# A nanobody against a putative pre-16S rRNA nuclease

The starting design is a 121-residue nanobody, modeled against a bacterial putative pre-16S rRNA nuclease.

Target sequence: MGRILGIDYGEKRVGIAITNPLNIPMPLETVSSDRIMHRIEELLNEYEIDLIVVGNPMEGKRREMVERFIEKLKSNVKVKVVEWDESFTSRRAEEVMRKMKKKPSKDRGAVDRIAASIILEEYLSSN

Starting nanobody: QVQLVESGGGSVQAGGSLRLSCAASGVDDMGVIQGWFRQAPGKQREFVAAINVVFLRPYYADSVKGRFTITRDNAKNTMYLQMDSLKPEDTAVYYCNAEGWGGPGRIESYWGQGTQVTVSS

The predicted pose of the binder on its target:
Amino acid sequence: MGRILGIDYGEKRVGIAITNPLNIPMPLETVSSDRIMHRIEELLNEYEIDLIVVGNPMEGKRREMVERFIEKLKSNVKVKVVEWDESFTSRRAEEVMRKMKKKPSKDRGAVDRIAASIILEEYLSSN
Amino acid sequence: QVQLVESGGGSVQAGGSLRLSCAASGVDDMGVIQGWFRQAPGKQREFVAAINVVFLRPYYADSVKGRFTITRDNAKNTMYLQMDSLKPEDTAVYYCNAEGWGGPGRIESYWGQGTQVTVSS
Repeated sequence: MGRILGIDYGEKRVGIAITNPLNIPMPLETVSSDRIMHRIEELLNEYEIDLIVVGNPMEGKRREMVERFIEKLKSNVKVKVVEWDESFTSRRAEEVMRKMKKKPSKDRGAVDRIAASIILEEYLSSN
Repeated sequence: QVQLVESGGGSVQAGGSLRLSCAASGVDDMGVIQGWFRQAPGKQREFVAAINVVFLRPYYADSVKGRFTITRDNAKNTMYLQMDSLKPEDTAVYYCNAEGWGGPGRIESYWGQGTQVTVSS
């Protein structure tokens, strides 16, 4: 089984997580939103990826933005793309950073990539 | 600098118990996933158990599920593997492992030197 990408899509920044060979999620990187499509293409060439999981908020303007991203992604990649409800992911990511003695305000990229790993964790624990 | 030190290995009769410890230093950012692998003579290293220290979720290989328990003492940066109902097939060198974020696009992986577990019939 190949790897799974997790995506926490935001207006300015996108958090990326990837599963290790044991299917356990790990934070990978944070990129600017205008670079995400190119970066995903690079990752698809670098890793054997079977699935992309994109966090999708329940409501609001952010949901519309994420849905447009998902449609663009599905049109441009051959791998399966699925959505996952991320209603509380950012708060959990901040709690994670505090437990690791990291300050979220000093490394906003860490919040994004940890949020992506939480999306994967929840997806995998439910599927 | 990341260092992982295993202890608690030894010899035990089948049906017995052992508790392995892995003390970690330098792993604050790097120890998102910690776990144990084992390698028996003439076999490939295989996964035993892992814990995501962030989500507190344990993972187990099927061969040890229900017999082994992984835990972590976050205050001591120490991970434990309680091994119960041991079988001769559990005989191996057990390695502590830590995986974590190593920078943009990088995952870092660290290994201990191993501790021998021998289970006699």

Residues are numbered sequentially along each chain, without an antibody numbering scheme. All structures and effects described here are computed, and none has been confirmed by experiment.

The nanobody spans a stretch of target strand and the neighboring helices. Along the strand, its I33, Y59 and I107 cover target I24, M26 and L28, while its E99 and W101 hydrogen-bond to target N20 and the L28 backbone. Framework F47 meets target L22. On the helical side, binder V54 rests on target V96, and binder F55 on target S117, I118 and E121. Salt bridges join binder R57 to target E121 and binder D29 to target K102.

Each mutant is built from, and compared with, the best design so far, called the reference.

## The target strand and its surroundings

The I33M, G103K, R106N mutant is predicted to lose affinity for the target. In CDR1, M33 covers target I24 and M26 as isoleucine does. In CDR3, K103 gives up a faint contact with target L28, and N106 stays marginal. The binder's D29 salt bridge and W101 hydrogen bond both disappear, which may explain the loss, although no single substitution can be blamed.

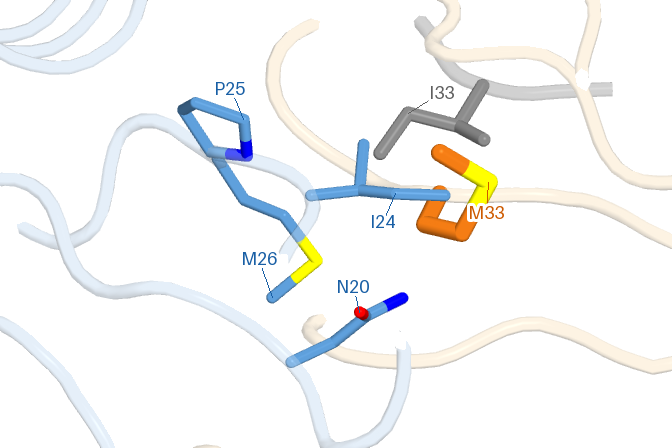
I33M beside target I24 and M26, with the old side chain gray, the new one orange and target residues blue. Only one of the repeated predictions is pictured each time, with dashes for its possible hydrogen bonds; a bond that most other predictions lack is treated as absent in the text.

The modeled complex suggests that F55W, Y59F and G105S together loosen binding greatly. No reliable pose emerges, so the new contacts cannot be read. Tryptophan may be too bulky for the site that CDR2's F55 occupies against target S117, I118 and E121, but the other substitutions could also contribute.

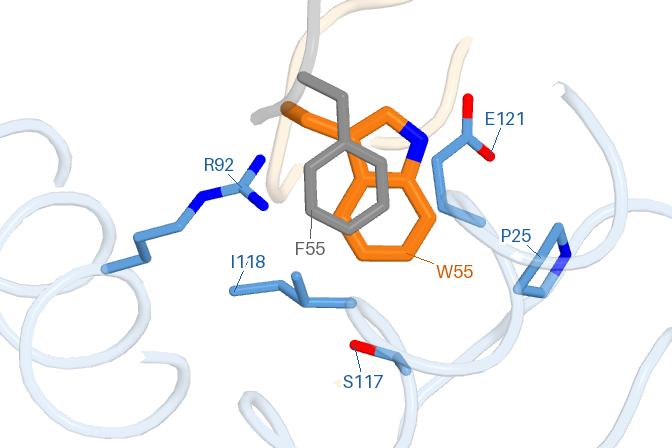
F55W with target S117, I118 and E121.

I33A with G105I probably leaves the binder holding less tightly, by prediction. The short alanine keeps target M26 but no longer reaches I24, and I105 in CDR3 only grazes target R39, E46 and Y47. The backbone of binder I107 gains a hydrogen bond to target Y47, while E99 loses its bond to target N20. Thinner coverage of the nonpolar strand is one plausible cost.

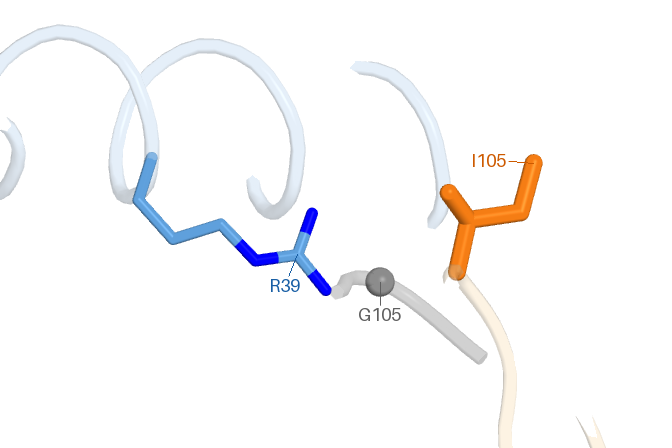
G105I near target R39, with the old binder laid onto the new pose.

## The E121 helix and the polar margins

The V32M, F55R mutant is expected to keep about the affinity of the reference. R55 retains target I118 and E121, lets go of S117, and forms salt bridges with E121 and E122. In CDR1, M32 loses a glancing contact with target P27. Binder D29 settles against target M100, and the W101 hydrogen bond is lost. The new charge pairs bring no net benefit in this combination.

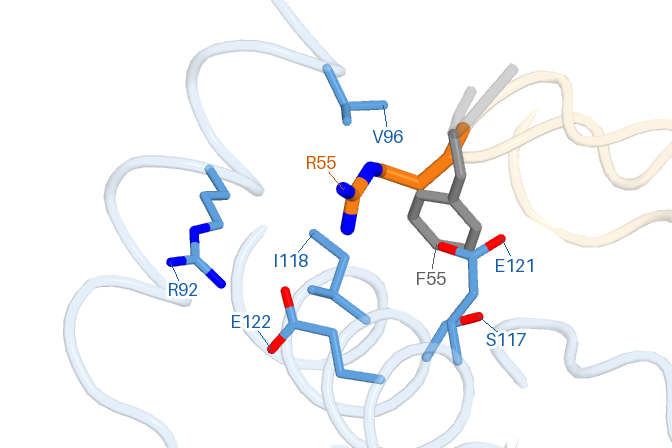
F55R among target S117, I118, E121 and E122.

In the model, F55E with G105S leaves binding essentially unchanged. E55 still lies against target I118 and E121, despite sharing the latter's charge. Where glycine makes only faint contacts, S105 hydrogen-bonds to target R39 and E46 and, through its backbone, to E29 and Y47. Binder D29 again meets target M100. The new bonds may offset repulsion, or position 55 may care little about charge, since both signs are tolerated.

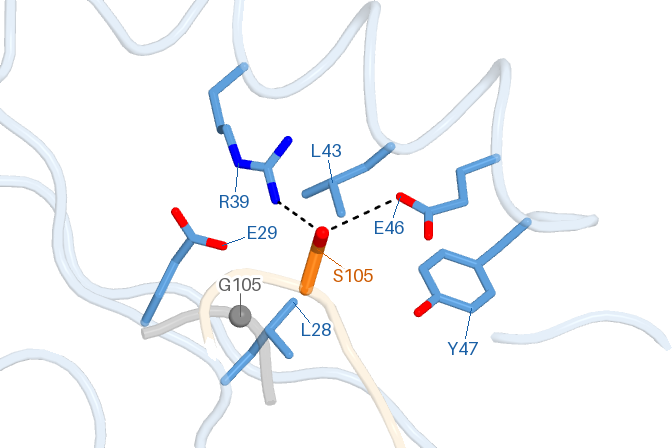
G105S with target E29, R39, E46 and Y47.

D29N, Y59H and G100R probably leave the predicted binding just as tight. Neutral N29 forfeits the salt bridge to target K102 and only brushes M100. H59 takes over the tyrosine's contact with target I24, and R100 in CDR3, like glycine, hardly reaches M26. The D29 salt bridge thus appears dispensable, as exposed charge pairs often are.

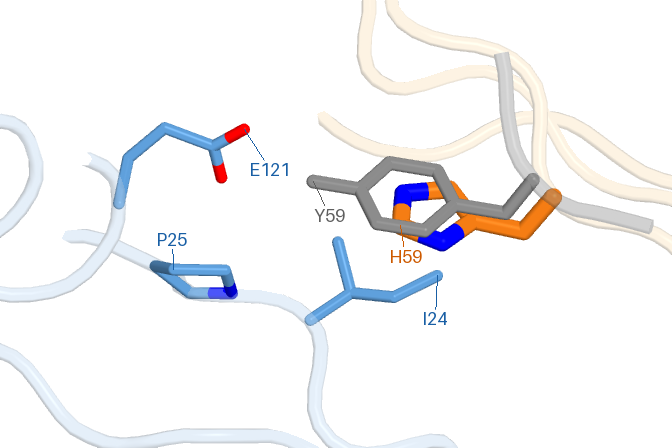
Y59H near target I24, P25 and E121.

## Target N20 to M26

The E99K mutant is predicted to lose affinity. In CDR3, glutamate hydrogen-bonds to target N20 and lies against M26, whereas lysine loses the bond and scarcely touches the methionine. Binder F55 also slips off target S117. This lone substitution suggests a cost to giving up both contacts without supplying anything in their place.

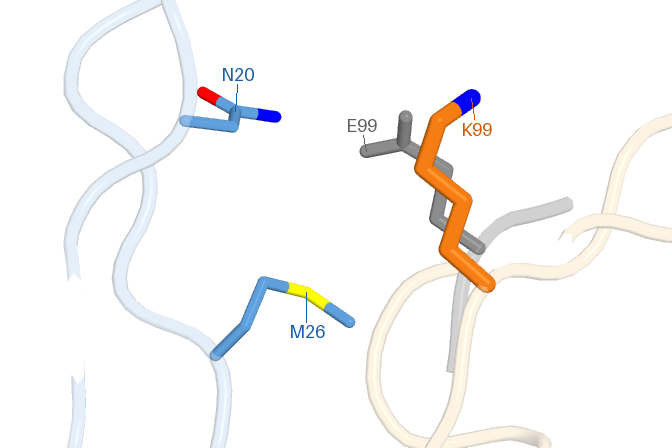
E99K beside target N20 and M26.

Modeling suggests that D29N, Y59L and G103T do not appreciably change binding. N29 again lacks the salt bridge, and T103 makes no lasting contact. L59 covers target I24 as tyrosine does, so that contact seems not to need a ring. The binder's G105 backbone gains a hydrogen bond to target R39, while W101 loses its bond to L28.

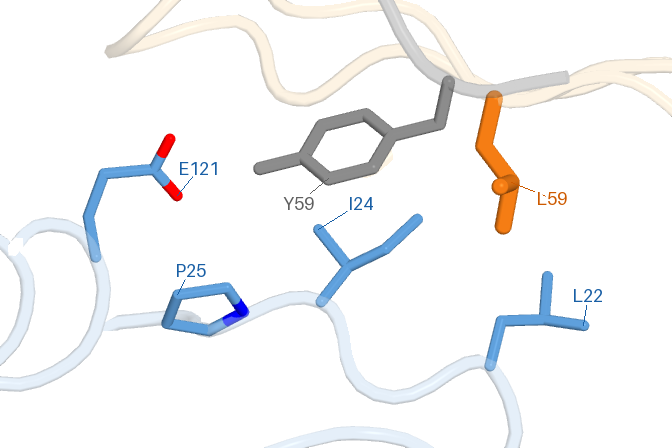
Y59L near target L22, I24 and P25.

## CDR2 on the helices and CDR1 alongside

F55L with L56N probably leaves the binder gripping more tightly, according to the prediction. Leucine keeps target I118 and E121 but releases S117, and position 56 has no stable target contact before or after. A compact nonpolar residue may fit the helix better at 55, or asparagine may favor the loop's shape; the pairing leaves this open. This mutant becomes the reference, and its Y59 also hydrogen-bonds to target E121.

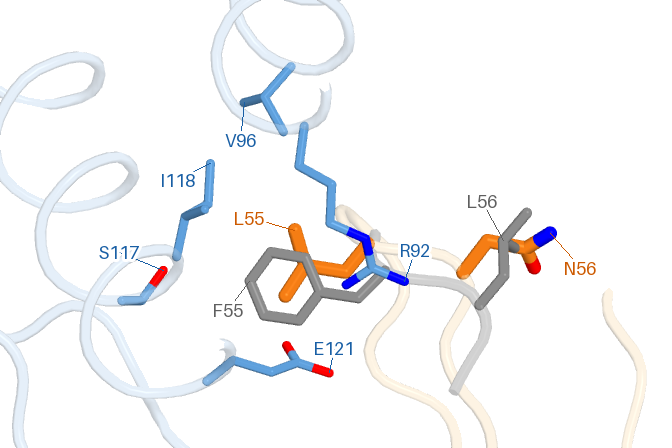
F55L and L56N, with target V96, S117, I118 and E121.

The I33T, Y59R, G100W mutant is expected to match the reference in affinity. T33 keeps target I24 but loses M26, R59 gives up the tyrosine's packing and hydrogen bond, and W100 finds no steady partner. The pose shifts: binder V32 reaches target M26 and P27, V53 reaches V96, and R57 leaves E121. The new nonpolar contacts may compensate for those lost.

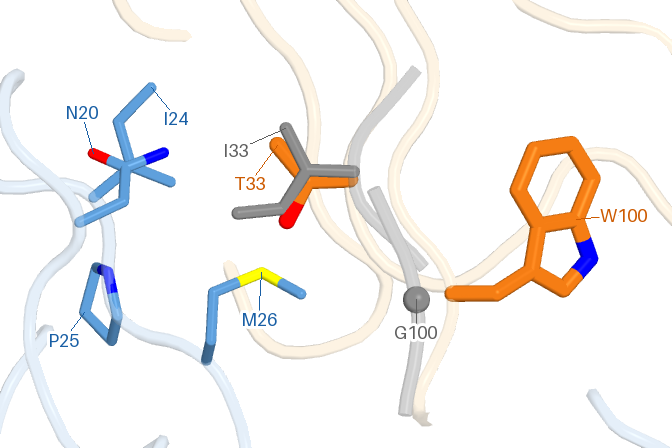
I33T and G100W, with target N20, I24, P25 and M26.

The modeled complex suggests that R57F has little effect on binding. Phenylalanine lies against target E121 as arginine does, but cannot form the salt bridge. Meanwhile, binder L55 adds contacts with target A93 and V96, and Y59 leans on E121. Packing can apparently stand in for this charge pair. R57 is retained.

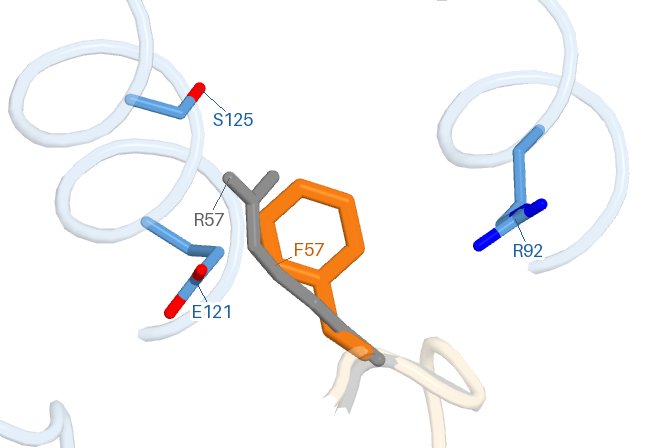
R57F with target R92, E121 and S125.

V32L probably tightens binding, as computed. Neither valine nor leucine makes a stable target contact from this CDR1 position, so the contacts do not explain the gain, though an effect on loop conformation is conceivable. L32 joins L55 and N56 in the reference.

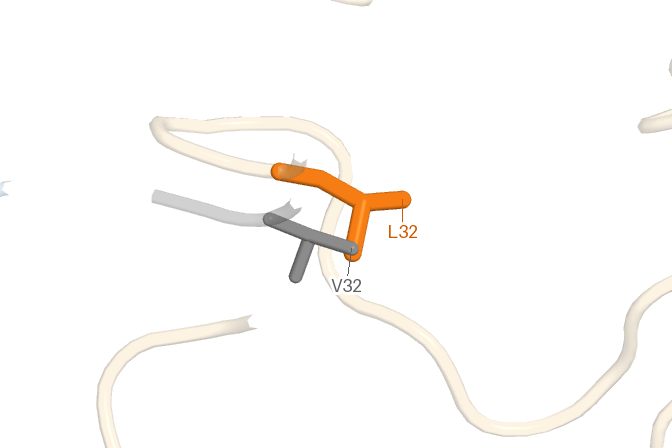
V32L, with no target residue close enough to be drawn.

## CDR3 and its neighbors along the strand

The R57L, Y59M, E99L mutant is predicted to lose much of its affinity. The model cannot place it with confidence. These substitutions remove the side chains that supply the salt bridge and hydrogen bond to target E121 and the hydrogen bond to N20. Other changes at 57 and 59 are tolerated, so the combined loss may be what matters, although a poor fit of any one new residue remains possible.

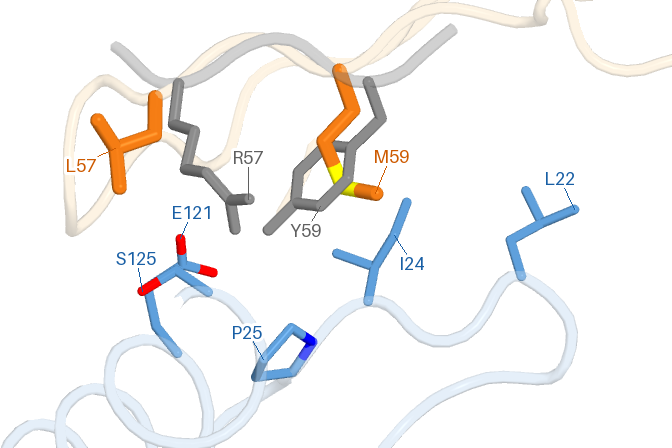
Y59M and R57L, with target I24, E121 and S125.

In the modeled complex, M30T, W101L and P104E loosen binding. In the reference, binder M30 lies against target M100 and I114, and W101 against L28 and R113. T30 merely grazes target K102, while L101 keeps L28 but loses R113 and the hydrogen bond. E104, like proline, stays peripheral. Binder G105 loses its backbone bonds to target L28 and E29, V54 moves from target V96 to P27 and I114, and I33 gains N20. Shrinking two well-placed side chains plausibly outweighs the added contacts.

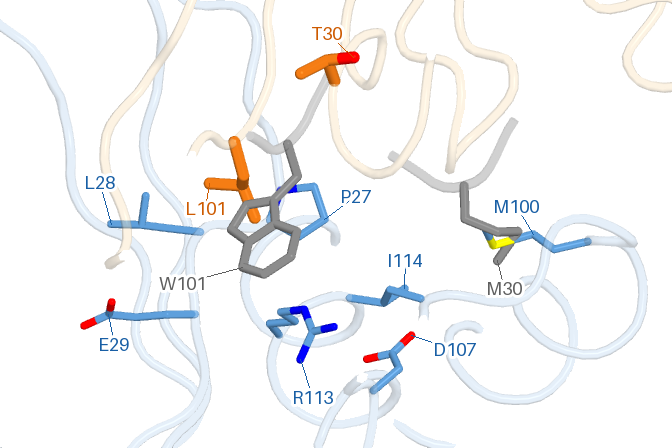
W101L and M30T, with target L28, M100, R113 and I114.

I33V, E99F and G102L probably leave the binder more tightly bound, on the model's estimate. F99 trades the hydrogen bond to target N20 for packing across N20, P21, L22 and M26. V33 preserves the contacts with target I24 and M26, and position 102 still has no steady partner. Binder N74 replaces M30 against target M100. The ring's broad fit to a largely nonpolar patch is the likeliest explanation, though F99 is not tested alone. All three substitutions enter the reference.

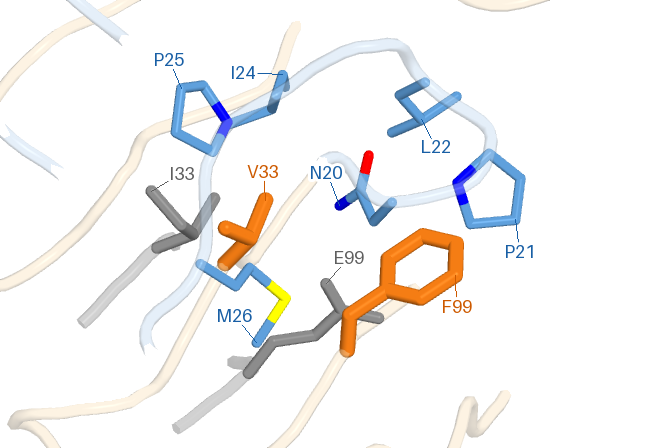
E99F and I33V, with target N20, P21, L22, I24 and M26.

The W101Y mutant is expected to lose a great deal of affinity. Tyrosine still lies against target L28 and R113, but hydrogen-bonds to R113 instead of the L28 backbone. Binder N52 gains contact with target I24. Since earlier mutants lose that backbone bond without a net penalty, the size and shape of the indole ring probably matter as well.

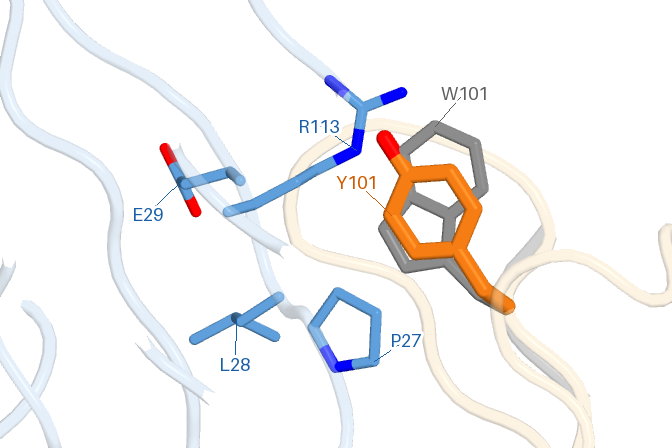
W101Y with target P27, L28, E29 and R113.

Modeling suggests that Y59I with G100Q leaves binding about the same. I59 keeps target I24 without the hydrogen bond to E121, and Q100 remains at the fringe of M26. Binder N52 meets target I24, V54 exchanges V96 for I114, and N74 leaves M100. These rearrangements appear to balance, and the reference stands.

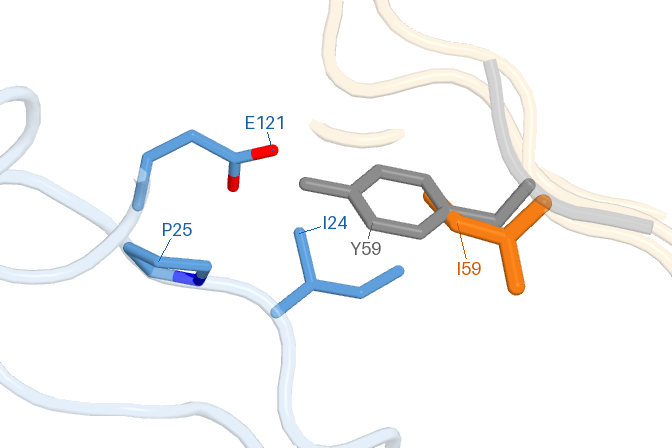
Y59I near target I24, P25 and E121.

## The complete interface

The best design carries V32L, I33V, F55L, L56N, E99F and G102L. Its interface is modeled with confidence, and it is predicted to bind far better than the starting nanobody.

Final nanobody: QVQLVESGGGSVQAGGSLRLSCAASGVDDMGLVQGWFRQAPGKQREFVAAINVVLNRPYYADSVKGRFTITRDNAKNTMYLQMDSLKPEDTAVYYCNAFGWLGPGRIESYWGQGTQVTVSS

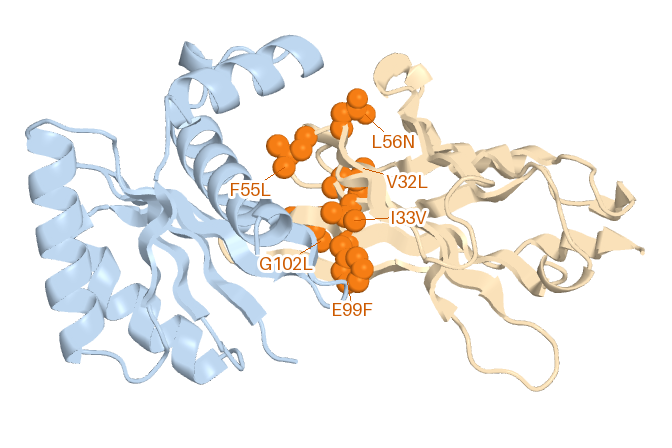
The final complex, with the target pale blue, the binder pale orange and side chains that differ from the start shown as orange spheres.

The predictions favor broad nonpolar coverage of the target from N20 to L28. Binder F99 spans the patch from N20 to M26, valine or isoleucine at 33 covers I24 and M26, framework F37 and F47 meet L22, and I107 lies on M26 and L28. Tryptophan at 101 is the clearest preference, fitting against target L28 and R113 while bonding to the strand's backbone. Binder N52 and G105 also hydrogen-bond to that backbone.

On the helices, the favored design places M30 against target M97 and I114, V54 against V96, and L55, accompanied by N56, against I118 and E121. Leucine is also favored at 32, for reasons the contacts do not reveal. Position 59 accepts several side chains that cover target I24, and the salt bridges from binder 29 and 57 each appear replaceable.

The predictions argue against lysine at 99 and smaller residues at 101. On the weaker evidence of combined substitutions, they also discourage tryptophan at 55, alanine or methionine at 33, and stripping the polar groups from 57, 59 and 99 at once.